Substitutions in a minibinder against an Actinomycetes transcriptional regulator

The target was a metal-sensitive transcriptional regulator from Actinomycetes.

Target sequence: MTAPSVAGPAPGQRHEIVTRLHRAEGQVRGIAAMVEQDRSCIDVLTQLSAASSALRSVAVLLLEEHLRACVTDSPEHVPEATIEAVSEAISRLLHS

Starting binder sequence: MSKFEELLEAVREFRREFREEDDEIEDLADAYPARPDGGGDEDDAEAAFFRQRKLNDEQDAAYKELLRRLKAILRS

Predicted complex (target, then binder):
Amino acid sequence: MTAPSVAGPAPGQRHEIVTRLHRAEGQVRGIAAMVEQDRSCIDVLTQLSAASSALRSVAVLLLEEHLRACVTDSPEHVPEATIEAVSEAISRLLHS
Amino acid sequence: MSKFEELLEAVREFRREFREEDDEIEDLADAYPARPDGGGDEDDAEAAFFRQRKLNDEQDAAYKELLRRLKAILRS
Repeated sequence: MTAPSVAGPAPGQRHEIVTRLHRAEGQVRGIAAMVEQDRSCIDVLTQLSAASSALRSVAVLLLEEHLRACVTDSPEHVPEATIEAVSEAISRLLHS
Repeated sequence: MSKFEELLEAVREFRREFREEDDEIEDLADAYPARPDGGGDEDDAEAAFFRQRKLNDEQDAAYKELLRRLKAILRS
């Protein structure tokens, strides 16, 4: 294991993010099947709302993990490129 | 406390507040995935839909506010 210089998410945190994404993937597959079966609009929208909430939760978890890595790996100062990347990610989430 | 520690704490606070709402939204979707034509369950499914929409709207507003807070911290 060669992790001393890597500023990525912890292995367990990455697993949780991927697991949640797979759950959201399953939800989207189920929604597609509901539409193919001509399920009611309200039922489909209910599932879309749940899938959207699941993806939002993943976005927050990704942001938390990125910030945790920033705090852990560079507690004394943070590179300007890192600050710009975080600010841009936040701005994109706001406009979505 | 550093700027990134402030950011991290704000995100963690948000996650703690809305973890149960995320679970409730998913639970409502699983419990009321479809309504057959007719039957007494139709009123329950409509109530669940509006409950879920209200939760999602509240969470969306809190999410947008969290993001605005994070940008303000970054700019300070």

All structures and outcomes here were computed by a structure prediction model, and real binding may differ.

The first candidate changed aspartate 22 to glutamate in the binder's first helix and arginine 68 to alanine in its second. Asp22 had grazed target Ser53 and Ser57, and Arg68 target Leu94. The score rated it level with the starting design, which remained the parent. Glu22 hydrogen-bonded to target Ser57 and Ala68 made no steady contact, suggesting both positions were peripheral.

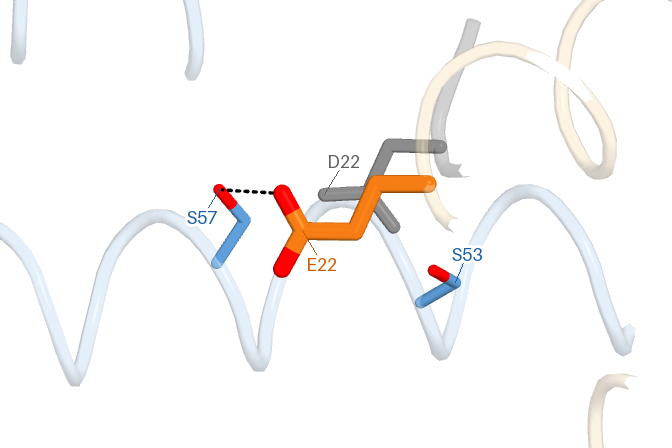
Aspartate 22 to glutamate beside target Ser53 and Ser57, with the old side chain gray, the new one orange and target residues blue. Here and below, any dashes link polar atoms that lie close in one sampled model; only those that persist from model to model count as bonds in the text.

Next came glutamate 26 to glutamine and leucine 67 to glycine. Glu26 had brushed target Arg23, while Leu67 had rested on target Ile90, Leu93 and Leu94. Superior by the score, this candidate became the parent. Gln26 lay against target Arg23 and Ala50 and hydrogen-bonded to Gln27 and the Ala50 backbone. Its amide can donate hydrogen bonds as a carboxylate cannot, which may have outweighed the packing lost with glycine.

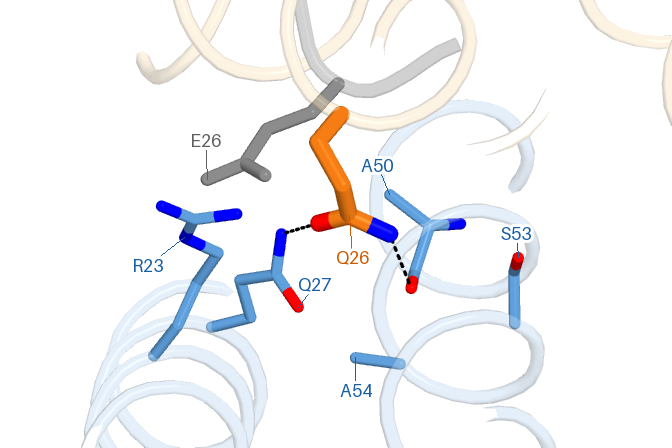
Glutamate 26 to glutamine among target Arg23, Gln27, Ala50, Ser53 and Ala54.

Arginine 35 to proline, in the binder's loop, was paired with leucine 70 to valine. Arg35 had made a salt bridge to target Asp43 and a backbone hydrogen bond to Arg39, and Leu70 had touched target Ile90. The pair was inferior by the score and was dropped. Neither new residue held a steady contact, so the lost charge pair, the shorter hydrophobic reach or both could have been responsible.

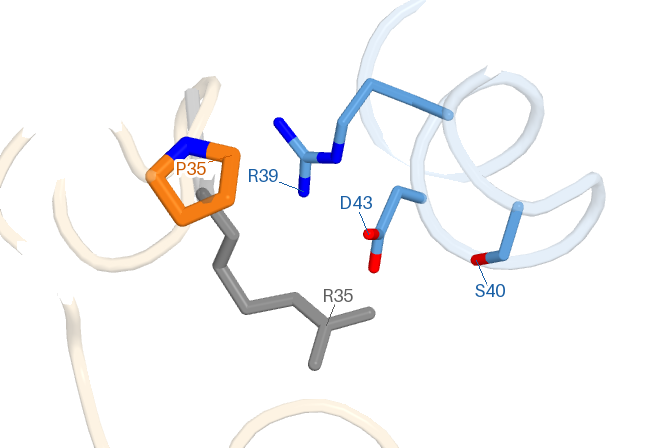
Arginine 35 to proline near target Arg39, Ser40 and Asp43.

Another candidate combined phenylalanine 4 to leucine with asparagine 56 to lysine. Phe4 had sat against target Cys70, Val71, Val78 and Thr82, and Asn56 had hydrogen-bonded to target Ser49. It scored as superior and replaced the parent. Leu4 settled among target Cys70, Val78, Ile83 and Val86, perhaps fitting that nonpolar patch better than a ring, while Lys56 reached target Ser52. Either could have supplied the gain.

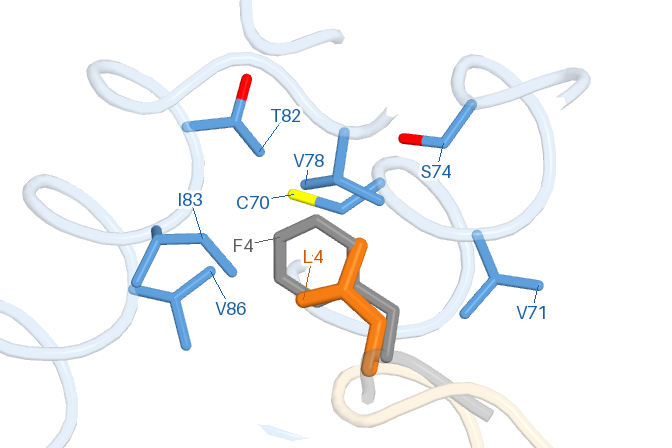
Phenylalanine 4 to leucine among target Cys70, Val71, Val78, Ile83 and Val86.

Aspartate 37 to phenylalanine was tried with tyrosine 63 to glycine. Asp37 had no lasting target contact, whereas Tyr63 had covered target Arg56, Leu93 and Leu94 and hydrogen-bonded to the Leu93 backbone. The result was inferior, and the parent stayed. Phe37 found no partner, and Gly63 only skimmed target Ile90 and Leu94. Removing the ring, and putting flexible glycine in a helix, seemed the likelier cost.

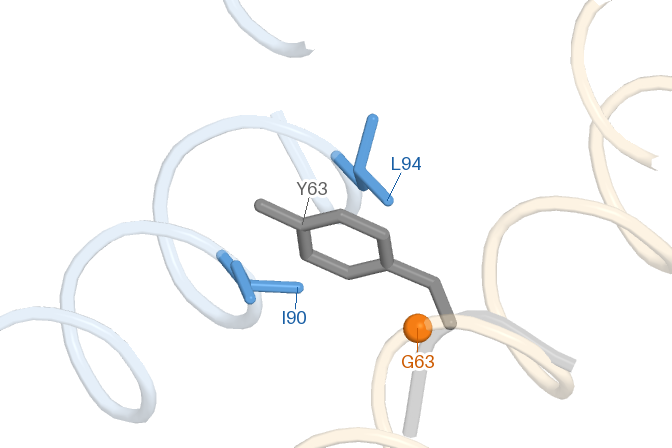
Tyrosine 63 to glycine near target Ile90 and Leu94, with the old binder overlaid on the new pose.

The following substitutions were proline 33 to valine and phenylalanine 49 to valine. Pro33 had just reached target Gln47, and Phe49 had leaned on target Ile42 and Leu45. The score was essentially unchanged, and neither was kept. Val33 packed against target Gln47 while Val49 made only glancing contacts, so a small gain may have offset a small loss.

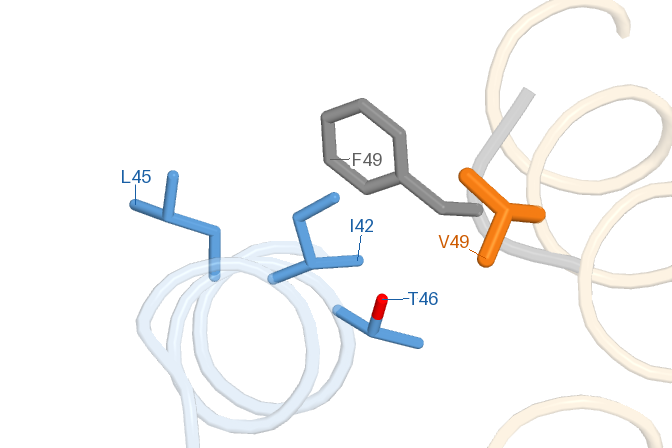
Phenylalanine 49 to valine near target Ile42, Leu45 and Thr46.

Leucine 7 to lysine went in with tyrosine 32 to histidine. Leu7 had nestled against target Leu67 and Ile90, and Tyr32 had grazed target Gln47. By the score this was far inferior, and it was discarded. Lys7 lay instead by target Val71, hydrogen-bonding to the Pro75 backbone, and binder Leu4 lost target Cys70 and Val78. His32 made a backbone hydrogen bond to target Gln47. A charge in the hydrophobic patch had probably displaced the first helix.

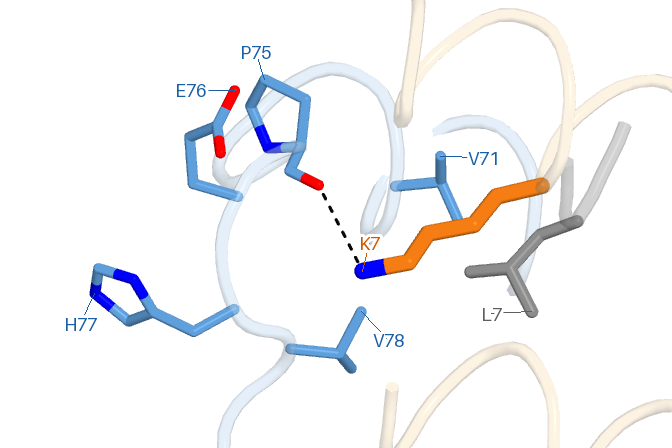
Leucine 7 to lysine near target Val71, Pro75 and Val78, with the old binder overlaid on the new pose.

Isoleucine 25 to methionine accompanied leucine 74 to valine. Ile25 had contacted target Ala50 and Ser53, and Leu74 target Ser87 and Ile90. The candidate scored on a par with the parent and was set aside. Met25 added target Ser49 to its contacts, while the shorter Val74 loosened its hold. Both sites appeared to tolerate some change in nonpolar shape.

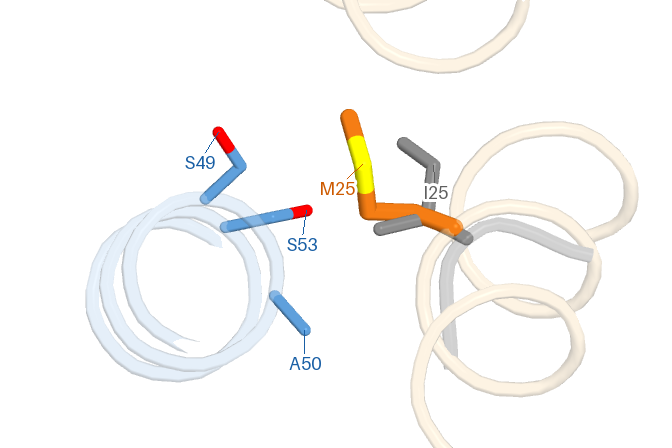
Isoleucine 25 to methionine against target Ser49, Ala50 and Ser53.

Leucine 7 to phenylalanine was then made alone, again replacing the residue that met target Leu67 and Ile90. It proved inferior and was not retained. Phe7 contacted target Leu67, Val78 and Ile83, while binder Leu4 again lost Cys70 and Val78. The ring apparently intruded on its neighbor's place, implying that size mattered here as well as hydrophobicity.

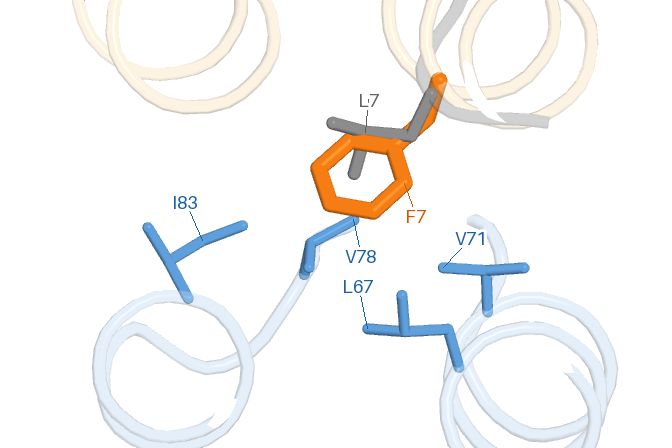
Leucine 7 to phenylalanine among target Leu67, Val71, Val78 and Ile83, with the old binder overlaid on the new pose.

One candidate joined arginine 12 to glutamine, glutamine 52 to phenylalanine and aspartate 60 to glutamine. Arg12 and Asp60 had formed salt bridges with target Glu64 and Arg56, respectively, and Gln52 had touched target Thr46 and hydrogen-bonded to its backbone. The score found it superior, and all three were carried forward. Gln12 still touched Glu64, Gln60 hydrogen-bonded to Arg56, and Phe52 spread over Thr46 and Ala50. Covering those small target residues may have been worth more than the salt bridges, though no substitution was isolated.

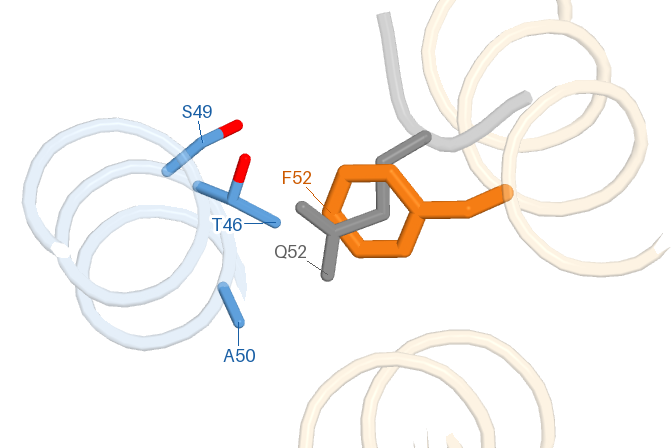
Glutamine 52 to phenylalanine over target Thr46, Ser49 and Ala50.

Aspartate 22 to tyrosine, isoleucine 25 to leucine and lysine 56 to asparagine followed. Asp22 and Ile25 had lightly touched target Ser57 and Ser53, respectively, while Lys56 now hydrogen-bonded to target Ser49 and Ser53. This set was inferior, leaving the parent in place. Tyr22 packed against target Arg20, Ala54 and Ser57, and Leu25 against Ser53, but Asn56 had no steady partner. Lysine's longer reach to the serines was plausibly what was missed.

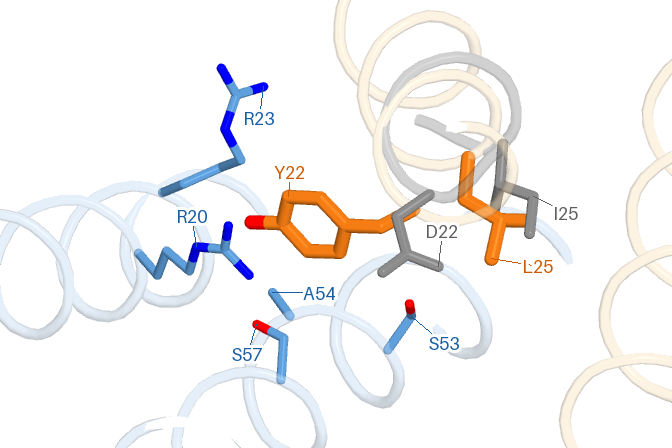
Aspartate 22 to tyrosine and isoleucine 25 to leucine near target Arg20, Ser53, Ala54 and Ser57.

Arginine 15 to leucine was combined with phenylalanine 52 to tryptophan. Arg15 had made salt bridges to target Glu16 and Glu64 and lain along Val60 and Leu61, close to the like-charged Arg20. Phe52 had covered target Thr46 and Ala50. An inferior score ruled the pair out. Leu15 kept the packing but could not pair with the glutamates, and Trp52 traded Ala50 for Ser49. Either loss might explain the decline.

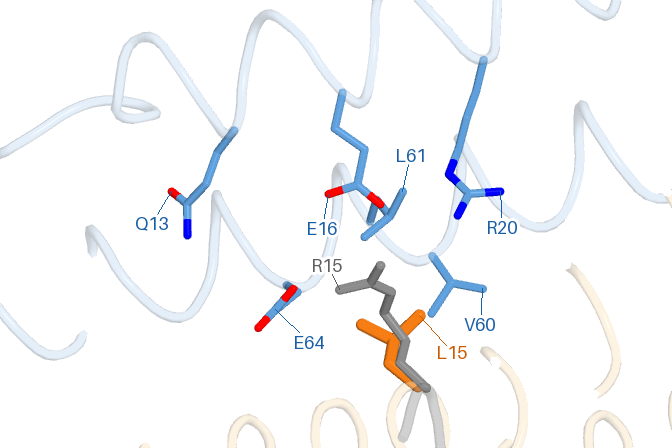
Arginine 15 to leucine among target Glu16, Arg20, Val60, Leu61 and Glu64.

Leucine 8 to valine, proline 33 to alanine and tyrosine 63 to leucine were made together. Leu8 had touched target Leu67 and Arg68, and Pro33 target Arg39 and Asp43. Tyr63 had met target Arg56, Leu94 and the Leu93 backbone. The candidate came out far inferior and was abandoned. Val8 kept only Leu67, Ala33 merely brushed target Gln47, and Leu63 packed as before without the hydrogen bond. Shrinking several side chains probably loosened the fit, but no single lost contact explained so large a drop.

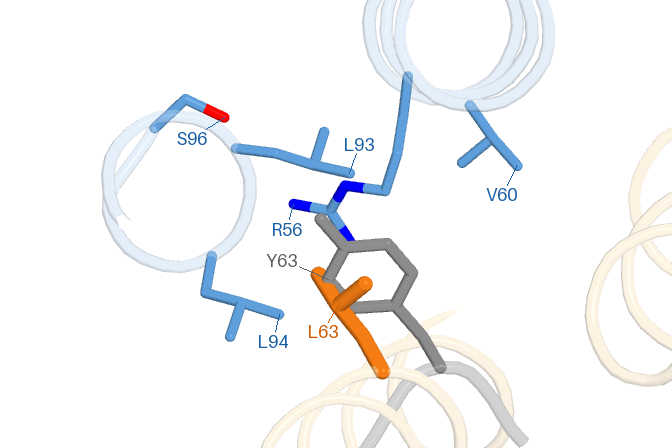
Tyrosine 63 to leucine near target Arg56, Val60, Leu93 and Leu94.

Glutamine 59 to glutamate was a lone substitution at a residue that had hydrogen-bonded to target Ser53. It was superior by the score and gave the new parent. Glu59 kept that bond and also packed against the serine. Binder Tyr63 gained a hydrogen bond to the target Arg56 backbone, while binder Gln60 lost its bond to that residue. A carboxylate may accept the serine's hydrogen bond more strongly, and may suit the nearby positive charge.

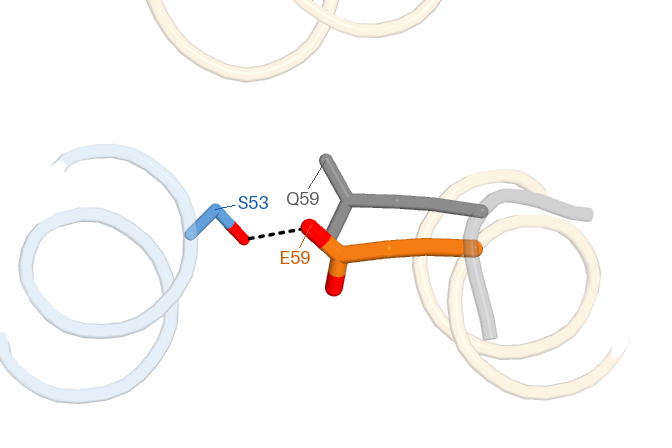
Glutamine 59 to glutamate beside target Ser53.

Lysine 71 to glutamine altered a residue lying against target Leu94. The score scarcely moved, so the lysine stayed. Gln71 made the same contact, which suggested that the side chain's carbons mattered more than its charge.

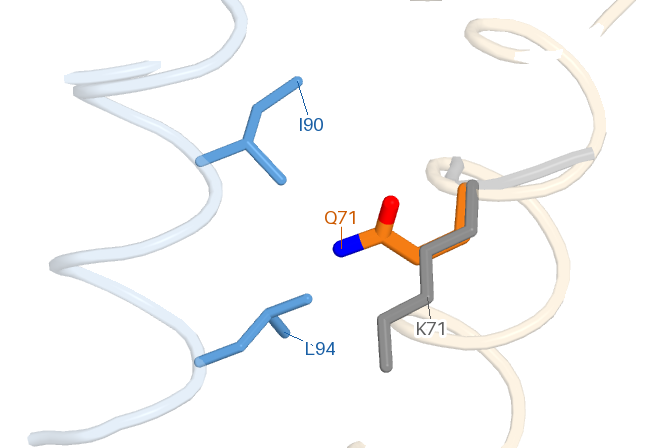
Lysine 71 to glutamine near target Ile90 and Leu94.

Phenylalanine 49 to leucine was tested with tyrosine 63 to phenylalanine. Phe49 by now only grazed target Thr46, while Tyr63 packed against target Arg56 and Val60 and hydrogen-bonded to the Arg56 backbone. Neither superior nor inferior, the candidate was not adopted. Leu49 remained marginal, and Phe63 lay against target Arg56, Leu93 and Leu94. The ring therefore seemed more important than the hydroxyl.

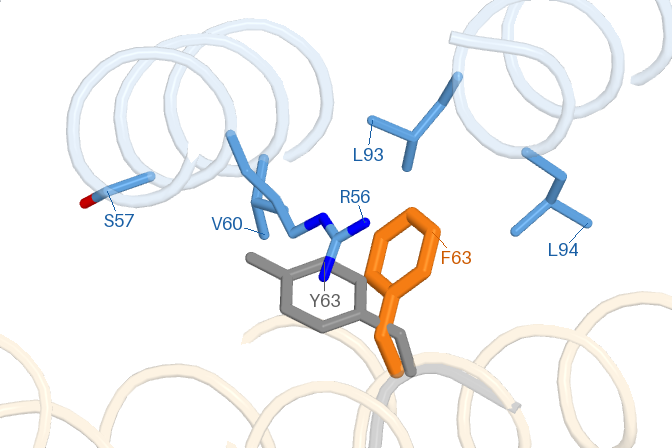
Tyrosine 63 to phenylalanine among target Arg56, Val60, Leu93 and Leu94.

The best design was the candidate that introduced Glu59, which also carried Leu4, Gln12, Gln26, Phe52, Lys56, Gln60 and Gly67. It was far superior to the start by the score, with a confidently predicted interface.

Final binder sequence: MSKLEELLEAVQEFRREFREEDDEIQDLADAYPARPDGGGDEDDAEAAFFRFRKLKDEEQAAYKELGRRLKAILRS

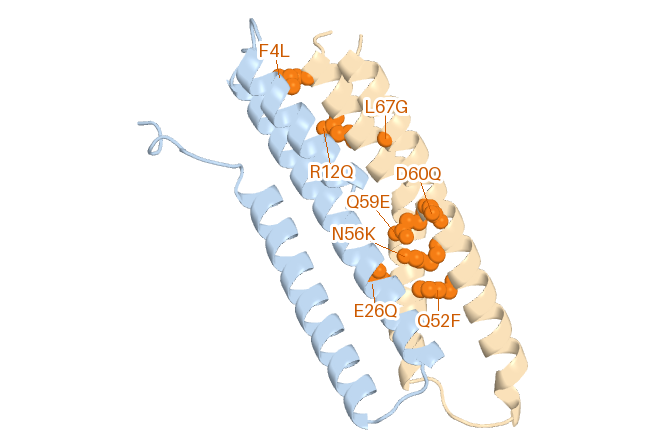
The final complex, with the target pale blue, the binder pale orange and side chains that differ from the start as orange spheres.

The predictions favored aliphatic side chains on the target's hydrophobic patch around Leu67, Val78, Ile83 and Ile90, supplied by binder Leu4, Leu7, Leu8, Val11 and Leu70. Along the target surface from Thr46 to Ser53, they favored phenylalanine at binder position 52 and hydrogen-bonding side chains with reach: Gln26, Lys56 and, on the most direct evidence, Glu59. They also favored binder Arg15 facing target Glu64 and an aromatic ring at binder position 63 against target Arg56. Binder positions 49 and 71 were permissive, and the salt bridges from 12 and 60 were dispensable. The changes to avoid were a ring or positive charge at 7 and, less certainly because they came with other substitutions, shorter side chains at 8, 15, 35, 56, 63 and 70.